Q: The target is a protein containing a cytochrome c domain, and the binder is a helical minibinder of 74 residues.

Target sequence: MKTVIILLSALFLTACFDSGDAQAKEENRTKLGKATFDKNCVSCHGKDARGTSTDWKRLLPNGKYPAPPLNGTAHAWHHSPKLLLNTINNGGVKLGGWMPAFKDKLTDKEKQATLDYLHSLWPKDIQQKYDARFK

Starting binder: SLERMIDDLEYPKDMLENTYVEIEDRLAKMAAAGQAQGGNPQLVQQLEEAKEEVHRMIMTLRRIIKILRAILQQ

Backbone model:
Amino acid sequence: MKTVIILLSALFLTACFDSGDAQAKEENRTKLGKATFDKNCVSCHGKDARGTSTDWKRLLPNGKYPAPPLNGTAHAWHHSPKLLLNTINNGGVKLGGWMPAFKDKLTDKEKQATLDYLHSLWPKDIQQKYDARFK
Amino acid sequence: SLERMIDDLEYPKDMLENTYVEIEDRLAKMAAAGQAQGGNPQLVQQLEEAKEEVHRMIMTLRRIIKILRAILQQ
């Protein structure tokens, strides 16, 4: 009876520590990503990354397109992880957009956490397509 | 339809943007290695030329898409 209890406790502890650490680390990155997005990105990309325009494909009065939604309903999931990170770092101007650069405002951890948060907002099938293509 | 024509141009534009950044990253890595080892100037020049052609294609597609979207907004 004592030997069986010790064996079950050891197996249970090992499984809990592995699973708990991985889930806690992922939750902390998503929490950091949401906080970073809400502070730095939401004014252009909207709450929950839904955009701020009813039609993101329509020109604004100033002749520019609004910042697109980043929740999987526009084209963010077409772009490689390198391009998404480059866009946060360097902005959009080199490729014809108007997004400002953030490399001097955000840490590498904050930038990656933001991308992890955005990915978490995408519909499951879009997440799977993205991961199959780029991971 | 105009929407379909725009979508048919947007997807390859998005793929070209991925390619542009991939070439940039490779050039940056070669520059770091080449400073230590002398480099491969022919390959660097070929990749720079490809990058400029890809950039030109992206900008052209952006202009075409903008024209077609402006027609839709009328």

Where does the binder sit?

A: Two of its helices face a site that includes the target's helical His78, Lys82, Leu83 and Asn86, and loops bearing Lys57, His75, His79 and Lys94 to Gly96. All structures and binding outcomes here are predictions, with nothing measured.

Q: The first step is Y20A. The binder's Tyr20, in helix 1, packs against target Lys94 and Leu95. Is the variant affinity-enhancing, affinity-reducing or neutral?

A: Strongly affinity-reducing, by prediction. Ala20 makes no steady contact, and neighboring interactions go too, including binder Glu24's salt bridge to target Lys94. The ring probably braces this whole patch. The starting design remains the incumbent.

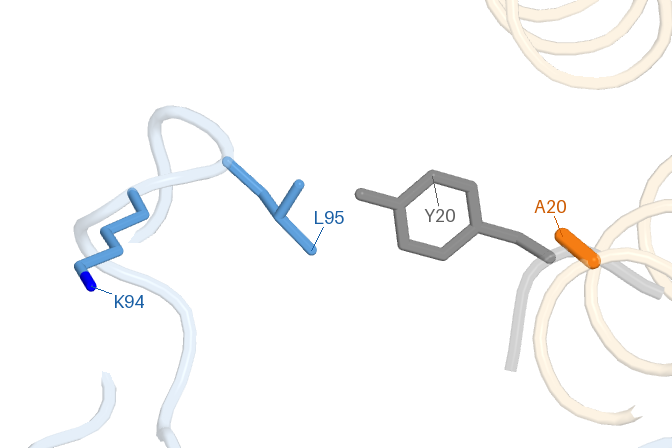
Y20A beside target Lys94 and Leu95, with the old side chain gray, the new one orange and target residues blue. In every panel, a dashed line is a polar contact in that particular model; the text follows the consensus of the predictions, so the two can differ.

Q: Next come N18S, V21W and I58W. In helix 1, Asn18 hydrogen-bonds to the backbone of target His78 and Ser80, and Val21 rests on target Lys82, Leu83 and Asn86. Ile58, in helix 2, grazes target Leu95. What happens to the interaction?

A: It is predicted to loosen greatly, with no reliable bound arrangement. Tryptophan may be too bulky, or serine too short, but the edits cannot be separated. The incumbent stays.

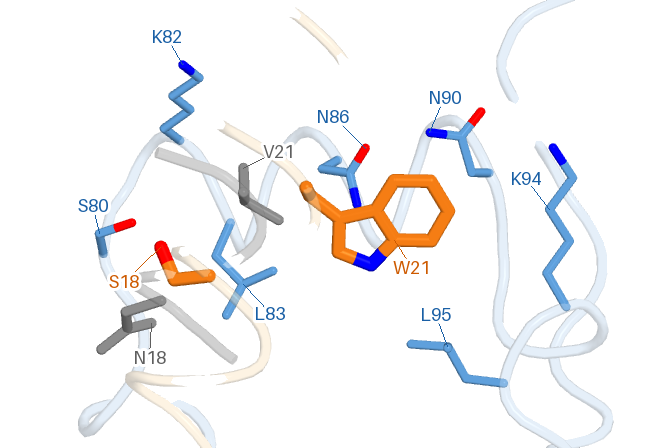
V21W and N18S near target Ser80, Lys82, Leu83 and Asn86.

Q: E17M replaces a helix 1 glutamate lying against target Leu95. Does it undermine what the incumbent does well?

A: No, it builds on it in the prediction and becomes the incumbent. Met17 reaches both Leu83 and Leu95 of the target, while binder Asp14 and Asn18 gain hydrogen bonds to target His79 and Ser80, respectively. A flexible, nonpolar chain likely suits those leucines better than a carboxylate.

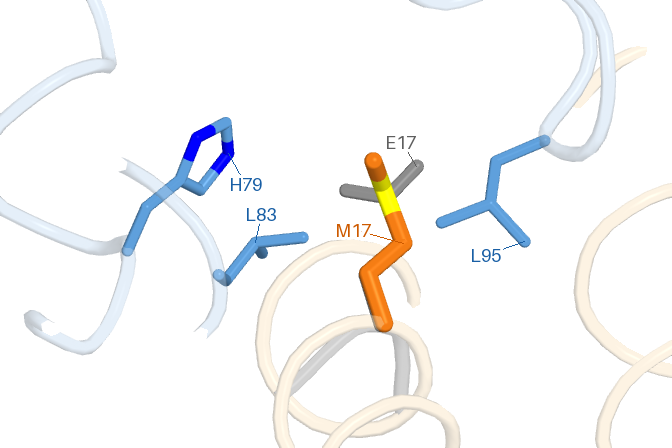
E17M with target His79, Leu83 and Leu95.

Q: V44A trims a helix 2 valine that has no steady target contact. Is it worth pursuing?

A: Not for binding, which is predicted to be about unchanged. Ala44 is also clear of the target, presumably why the trim matters little. Val44 stays.

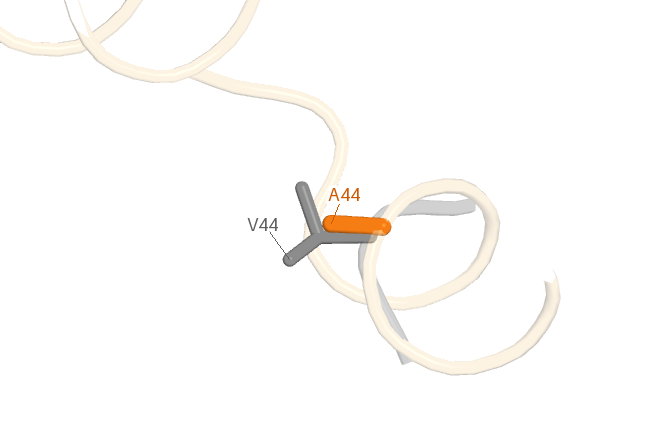
V44A, with no target residue close enough to draw.

Q: Now D14L, I65F and Q73N. Asp14, in helix 1, hydrogen-bonds to target His78 and His79. In helix 2, Ile65 brushes target Tyr65, and Gln73 touches target Arg58 and bonds to Leu59's backbone. A gain or a loss?

A: A large predicted loss, so none is kept. Leu14 lies against the histidines without hydrogen-bonding, Phe65 still only brushes the target, and Asn73 loses the backbone bond. The missing polar contacts may be responsible, though no edit is isolated.

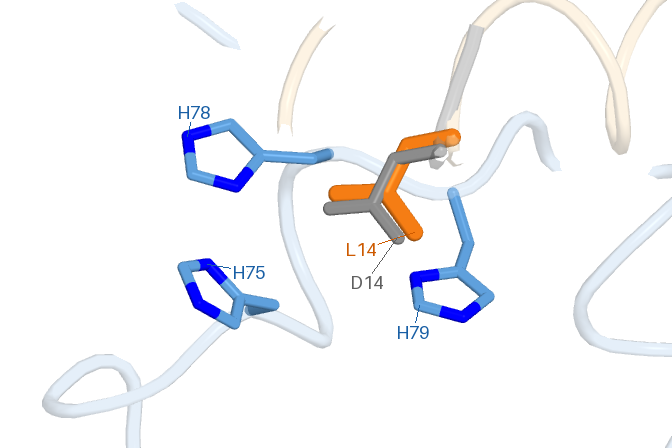
D14L among target His75, His78 and His79.

Q: E3K and P12I fall in helix 1, and L72H in helix 2. None of the old residues steadily touches the target. Stronger binder, weaker binder or no change?

A: A stronger binder, as modelled, and the new incumbent. The new residues make no steady contact either. Elsewhere, binder Glu10 gains a salt bridge to target Lys57 and a hydrogen bond to His75, and binder Gln73 shifts its backbone bond from target Leu59 to Lys57. Removing a proline might steady helix 1, but the contacts do not reveal which edit helps.

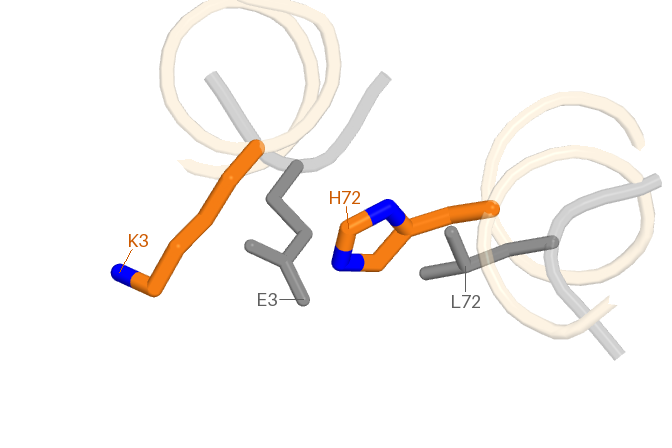
E3K and L72H, with no target residue near enough to show.

Q: M17F puts a ring where the binder's methionine meets target Leu83 and Leu95. How would you classify its effect on affinity?

A: Affinity-reducing in the prediction, so Met17 stays. Phe17 touches the same leucines, leaving the drop unexplained by contacts alone. Perhaps a rigid ring fits them less well than a flexible chain.

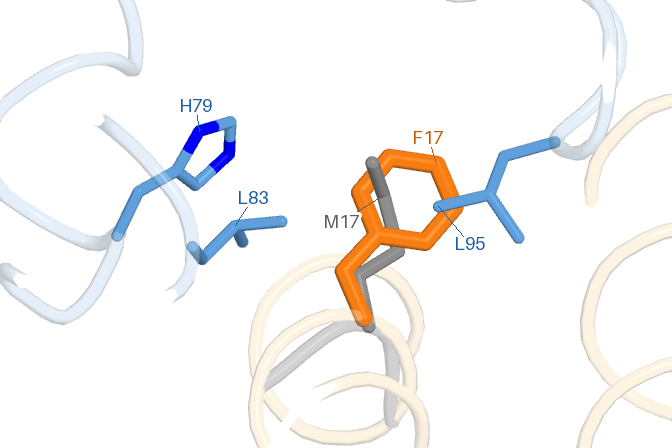
M17F beside target His79, Leu83 and Leu95.

Q: Take N18H, V21D and Q73W. Asn18 bonds to target His78 and Ser80, Val21 sits against target Lys82, Leu83 and Asn86, and Gln73 meets target Lys57 and Arg58. What do these do to the interaction?

A: They loosen it severely in the model, which finds no dependable placement for the binder. A charge beside target Leu83 or a disrupted network around binder position 18 could each contribute. All are dropped.

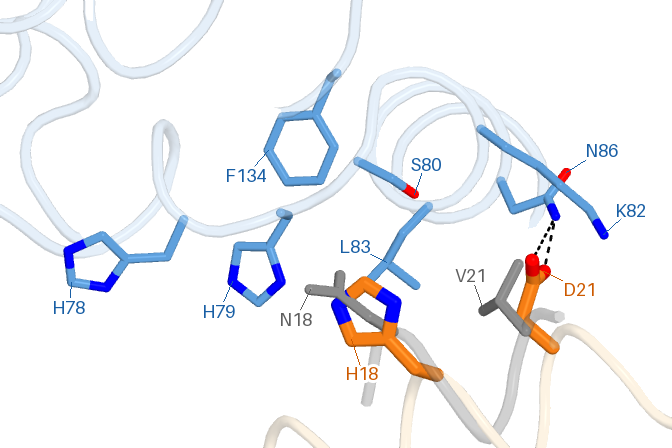
N18H and V21D near target His78, Ser80, Lys82 and Leu83.

Q: Then E10K, V21I and R62K. Glu10, in helix 1, pairs with target Lys57 and His75, and Val21 contacts target Lys82, Leu83 and Asn86. Arg62, in helix 2, bonds to the backbone of target Leu95 and Gly96. Do these undermine the incumbent?

A: Yes, predicted binding falls sharply, and the incumbent stands. Lys10 loses the salt bridge and hydrogen bond, Ile21 keeps valine's partners, and Lys62 bonds only to Gly96. Binder Lys3 also ends up near target Lys57. Reversing a charge beside that lysine is a plausible cause, though untested alone.

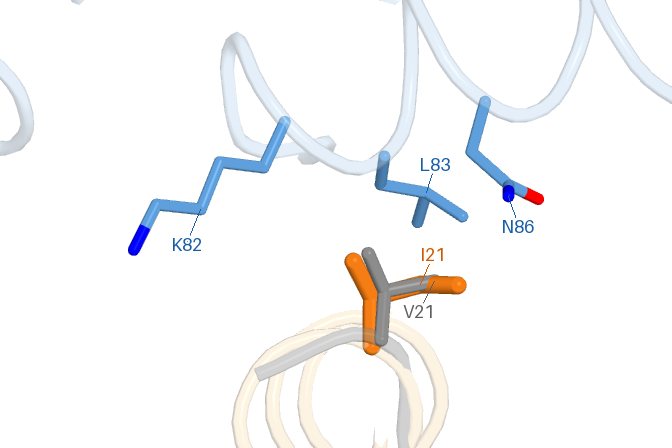
V21I against target Lys82, Leu83 and Asn86.

Q: Consider N18I, H55Y and M59D. Asn18 bonds to target His78 and Ser80. In helix 2, His55 bonds to target Lys94's backbone, and Met59 covers target Leu95 and Gly96. Is this worth pursuing?

A: No, it is predicted to bind far worse, with no trustworthy docked position. Isoleucine's side chain cannot hydrogen-bond, and aspartate brings charge to a nonpolar contact. Either might matter.

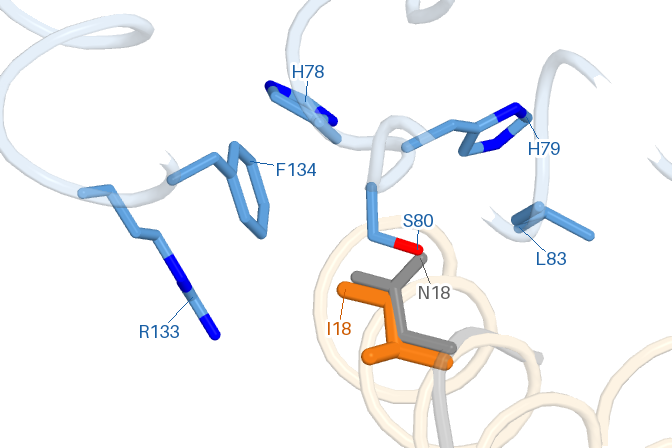
N18I laid onto the earlier design's pose, near target His78, His79 and Ser80.

Q: Y11F removes a hydroxyl in helix 1, where Tyr11 leans on target His78 and hydrogen-bonds to Arg133. Would that be a gain or a loss?

A: Neither, by prediction, and Tyr11 stays. Phe11 keeps the His78 contact. The Arg133 bond disappears, as does binder Glu10's bond to target His75, suggesting that both are dispensable here.

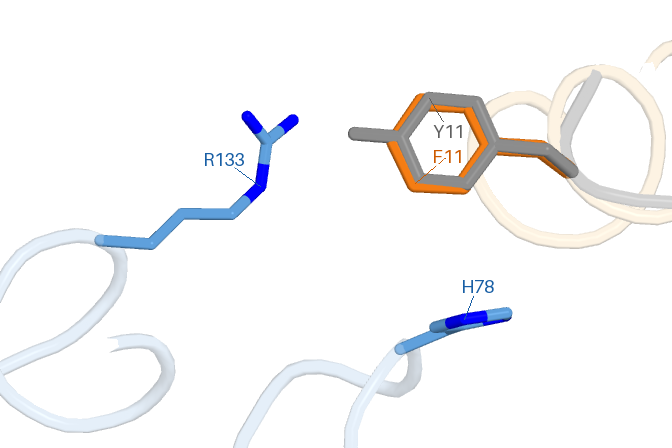
Y11F with target His78 and Arg133.

Q: Next are Y11T, D14Q and H55P. Tyr11 contacts target His78 and Arg133, Asp14 bonds to target His78 and His79, and His55 bonds to target Lys94's backbone. Stronger, weaker or unchanged?

A: Much weaker in the prediction, so the set is discarded. Thr11 loses steady contact, Gln14 keeps the His79 bond but not the one to His78, and Pro55 touches target Leu95. Binder Asp7 and Glu10 lose their salt bridges to target Lys57. A poorer hold on His78 or a proline-distorted helix could be to blame.

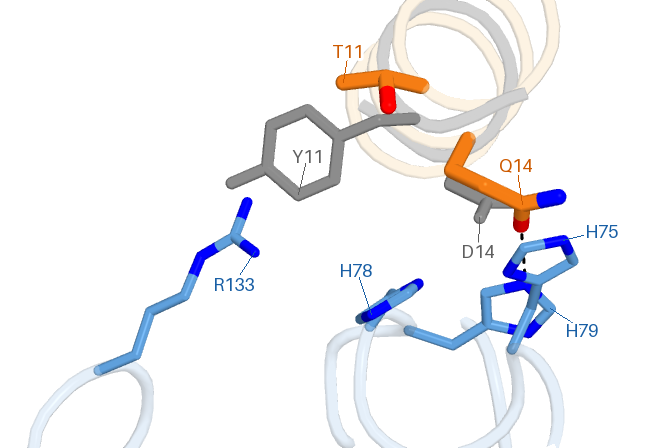
D14Q and Y11T near target His75, His78, His79 and Arg133.

Q: Now Y20V, R69G and Q73E. Tyr20 lies on target Lys94 and Leu95. Arg69, in helix 2, packs against target Tyr65 and the like-charged Lys57, while Gln73 meets target Lys57 and Arg58. Enhancing, reducing or neutral for affinity?

A: Strongly affinity-reducing, as computed, and not carried forward. Glu73 gains a salt bridge to target Arg58, but Val20 and Gly69 make no steady contact. The result echoes Y20A, although glycine may also weaken helix 2.

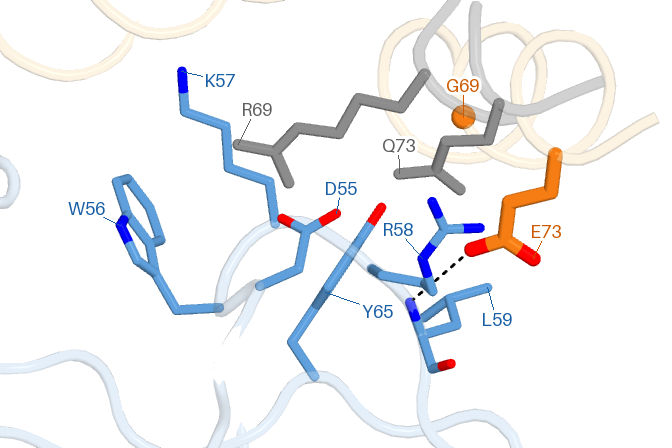
Q73E and R69G by target Lys57, Arg58 and Tyr65.

Q: What do D14Y, M59V and R69D do to the interaction? Asp14 bonds to target His78 and His79, Met59 contacts target Leu95 and Gly96, and Arg69 contacts target Lys57 and Tyr65.

A: They are predicted to loosen it drastically, leaving no credible bound pose. Tyrosine may crowd the histidines, and the shorter residues may give up packing, but their shares are unknown. The incumbent holds.

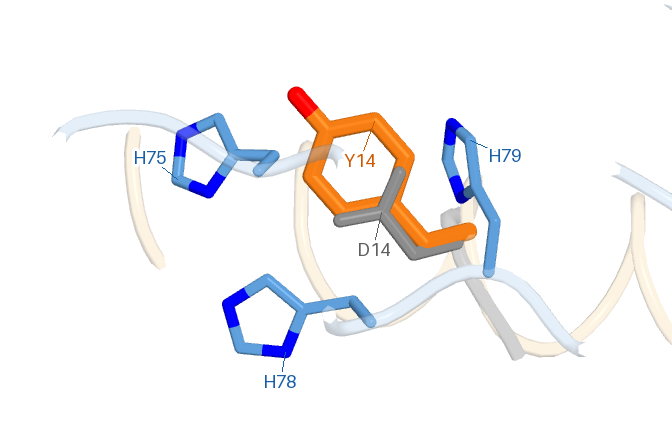
D14Y beside target His75, His78 and His79.

Q: D25Q neutralizes a helix 1 aspartate that forms a salt bridge with target Lys82. Does it undermine the incumbent?

A: Yes, predicted binding weakens, so Asp25 stays. Gln25 still touches Lys82 but loses the ion pair, and binder Arg62 loses its bond to target Gly96. The negative charge itself seems to matter.

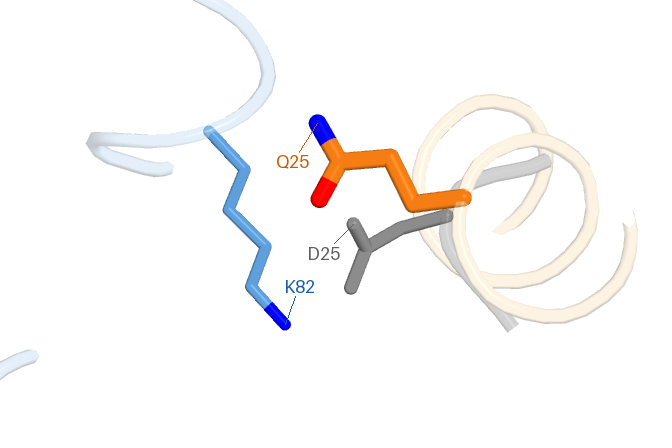
D25Q facing target Lys82.

Q: E24D shortens the helix 1 glutamate that forms a salt bridge with target Lys94. Is that worth pursuing?

A: Not for binding, which is predicted to stay about level. Asp24 has no steady target contact, so this bridge apparently contributes less than Asp25's. Glu24 is retained.

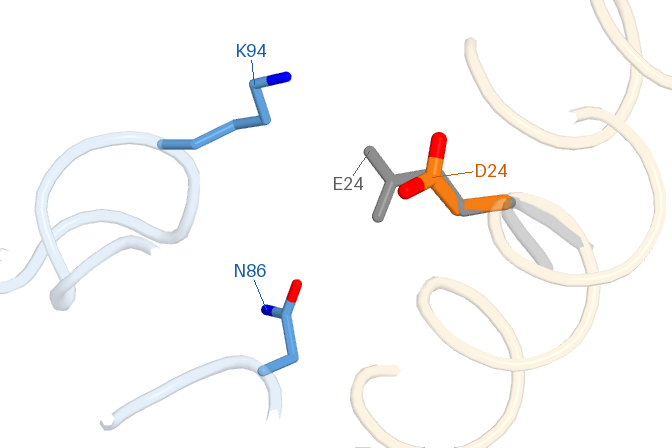
E24D near target Asn86 and Lys94.

Q: H55L replaces the binder histidine that bonds to target Lys94's backbone. A gain or a loss?

A: Neither one in the model, so His55 stays. Leu55 packs against target Leu95 instead, and binder Arg62 loses its bond to target Gly96. Nonpolar contact may offset the lost hydrogen bonds.

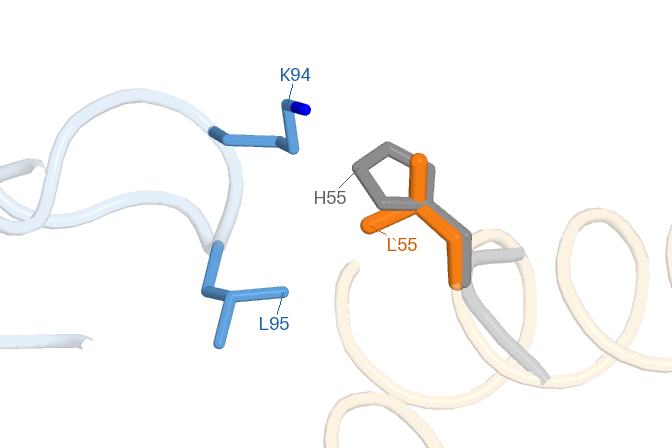
H55L beside target Lys94 and Leu95.

Q: Which design is best overall?

A: The one carrying E17M together with E3K, P12I and L72H. It is predicted to bind far better than the start, with a confidently modelled interface.

Final binder: SLKRMIDDLEYIKDMLMNTYVEIEDRLAKMAAAGQAQGGNPQLVQQLEEAKEEVHRMIMTLRRIIKILRAIHQQ

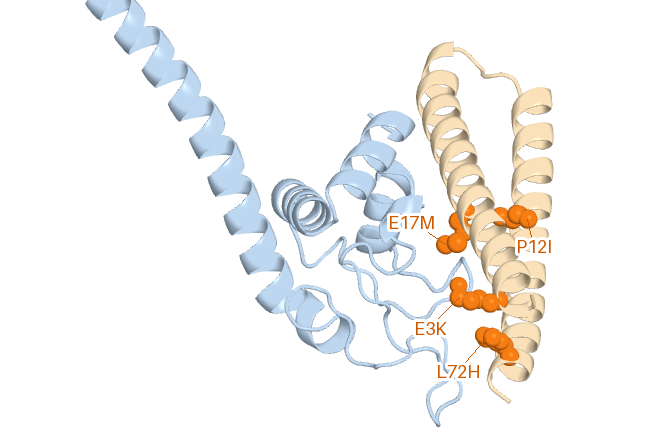
The final complex, with the target pale blue, the binder pale orange and side chains that differ from the start as orange spheres.

Q: What does this target want from a binder?

A: The predictions favor a large ring at binder position 20 over target Lys94 and Leu95, a flexible nonpolar chain at 17 across target Leu83 and Leu95, and an acid at 25 facing target Lys82. Single edits support each of these.

Evidence from combined edits is less certain. It favors keeping the binder's Asp14 and Asn18 for hydrogen bonds to target His78, His79 and Ser80, Glu10 opposite target Lys57, a compact Val21, and Met59 and Arg62 along the target's Leu95 and Gly96. Binder positions 11, 24, 44 and 55 tolerate the single edits tried.

The predictions argue against shrinking Tyr20, placing glutamate or phenylalanine at 17, or neutralizing Asp25. More tentatively, they disfavor bulk or charge at 21, a positive charge at 10, and proline or glycine within the contacting helices.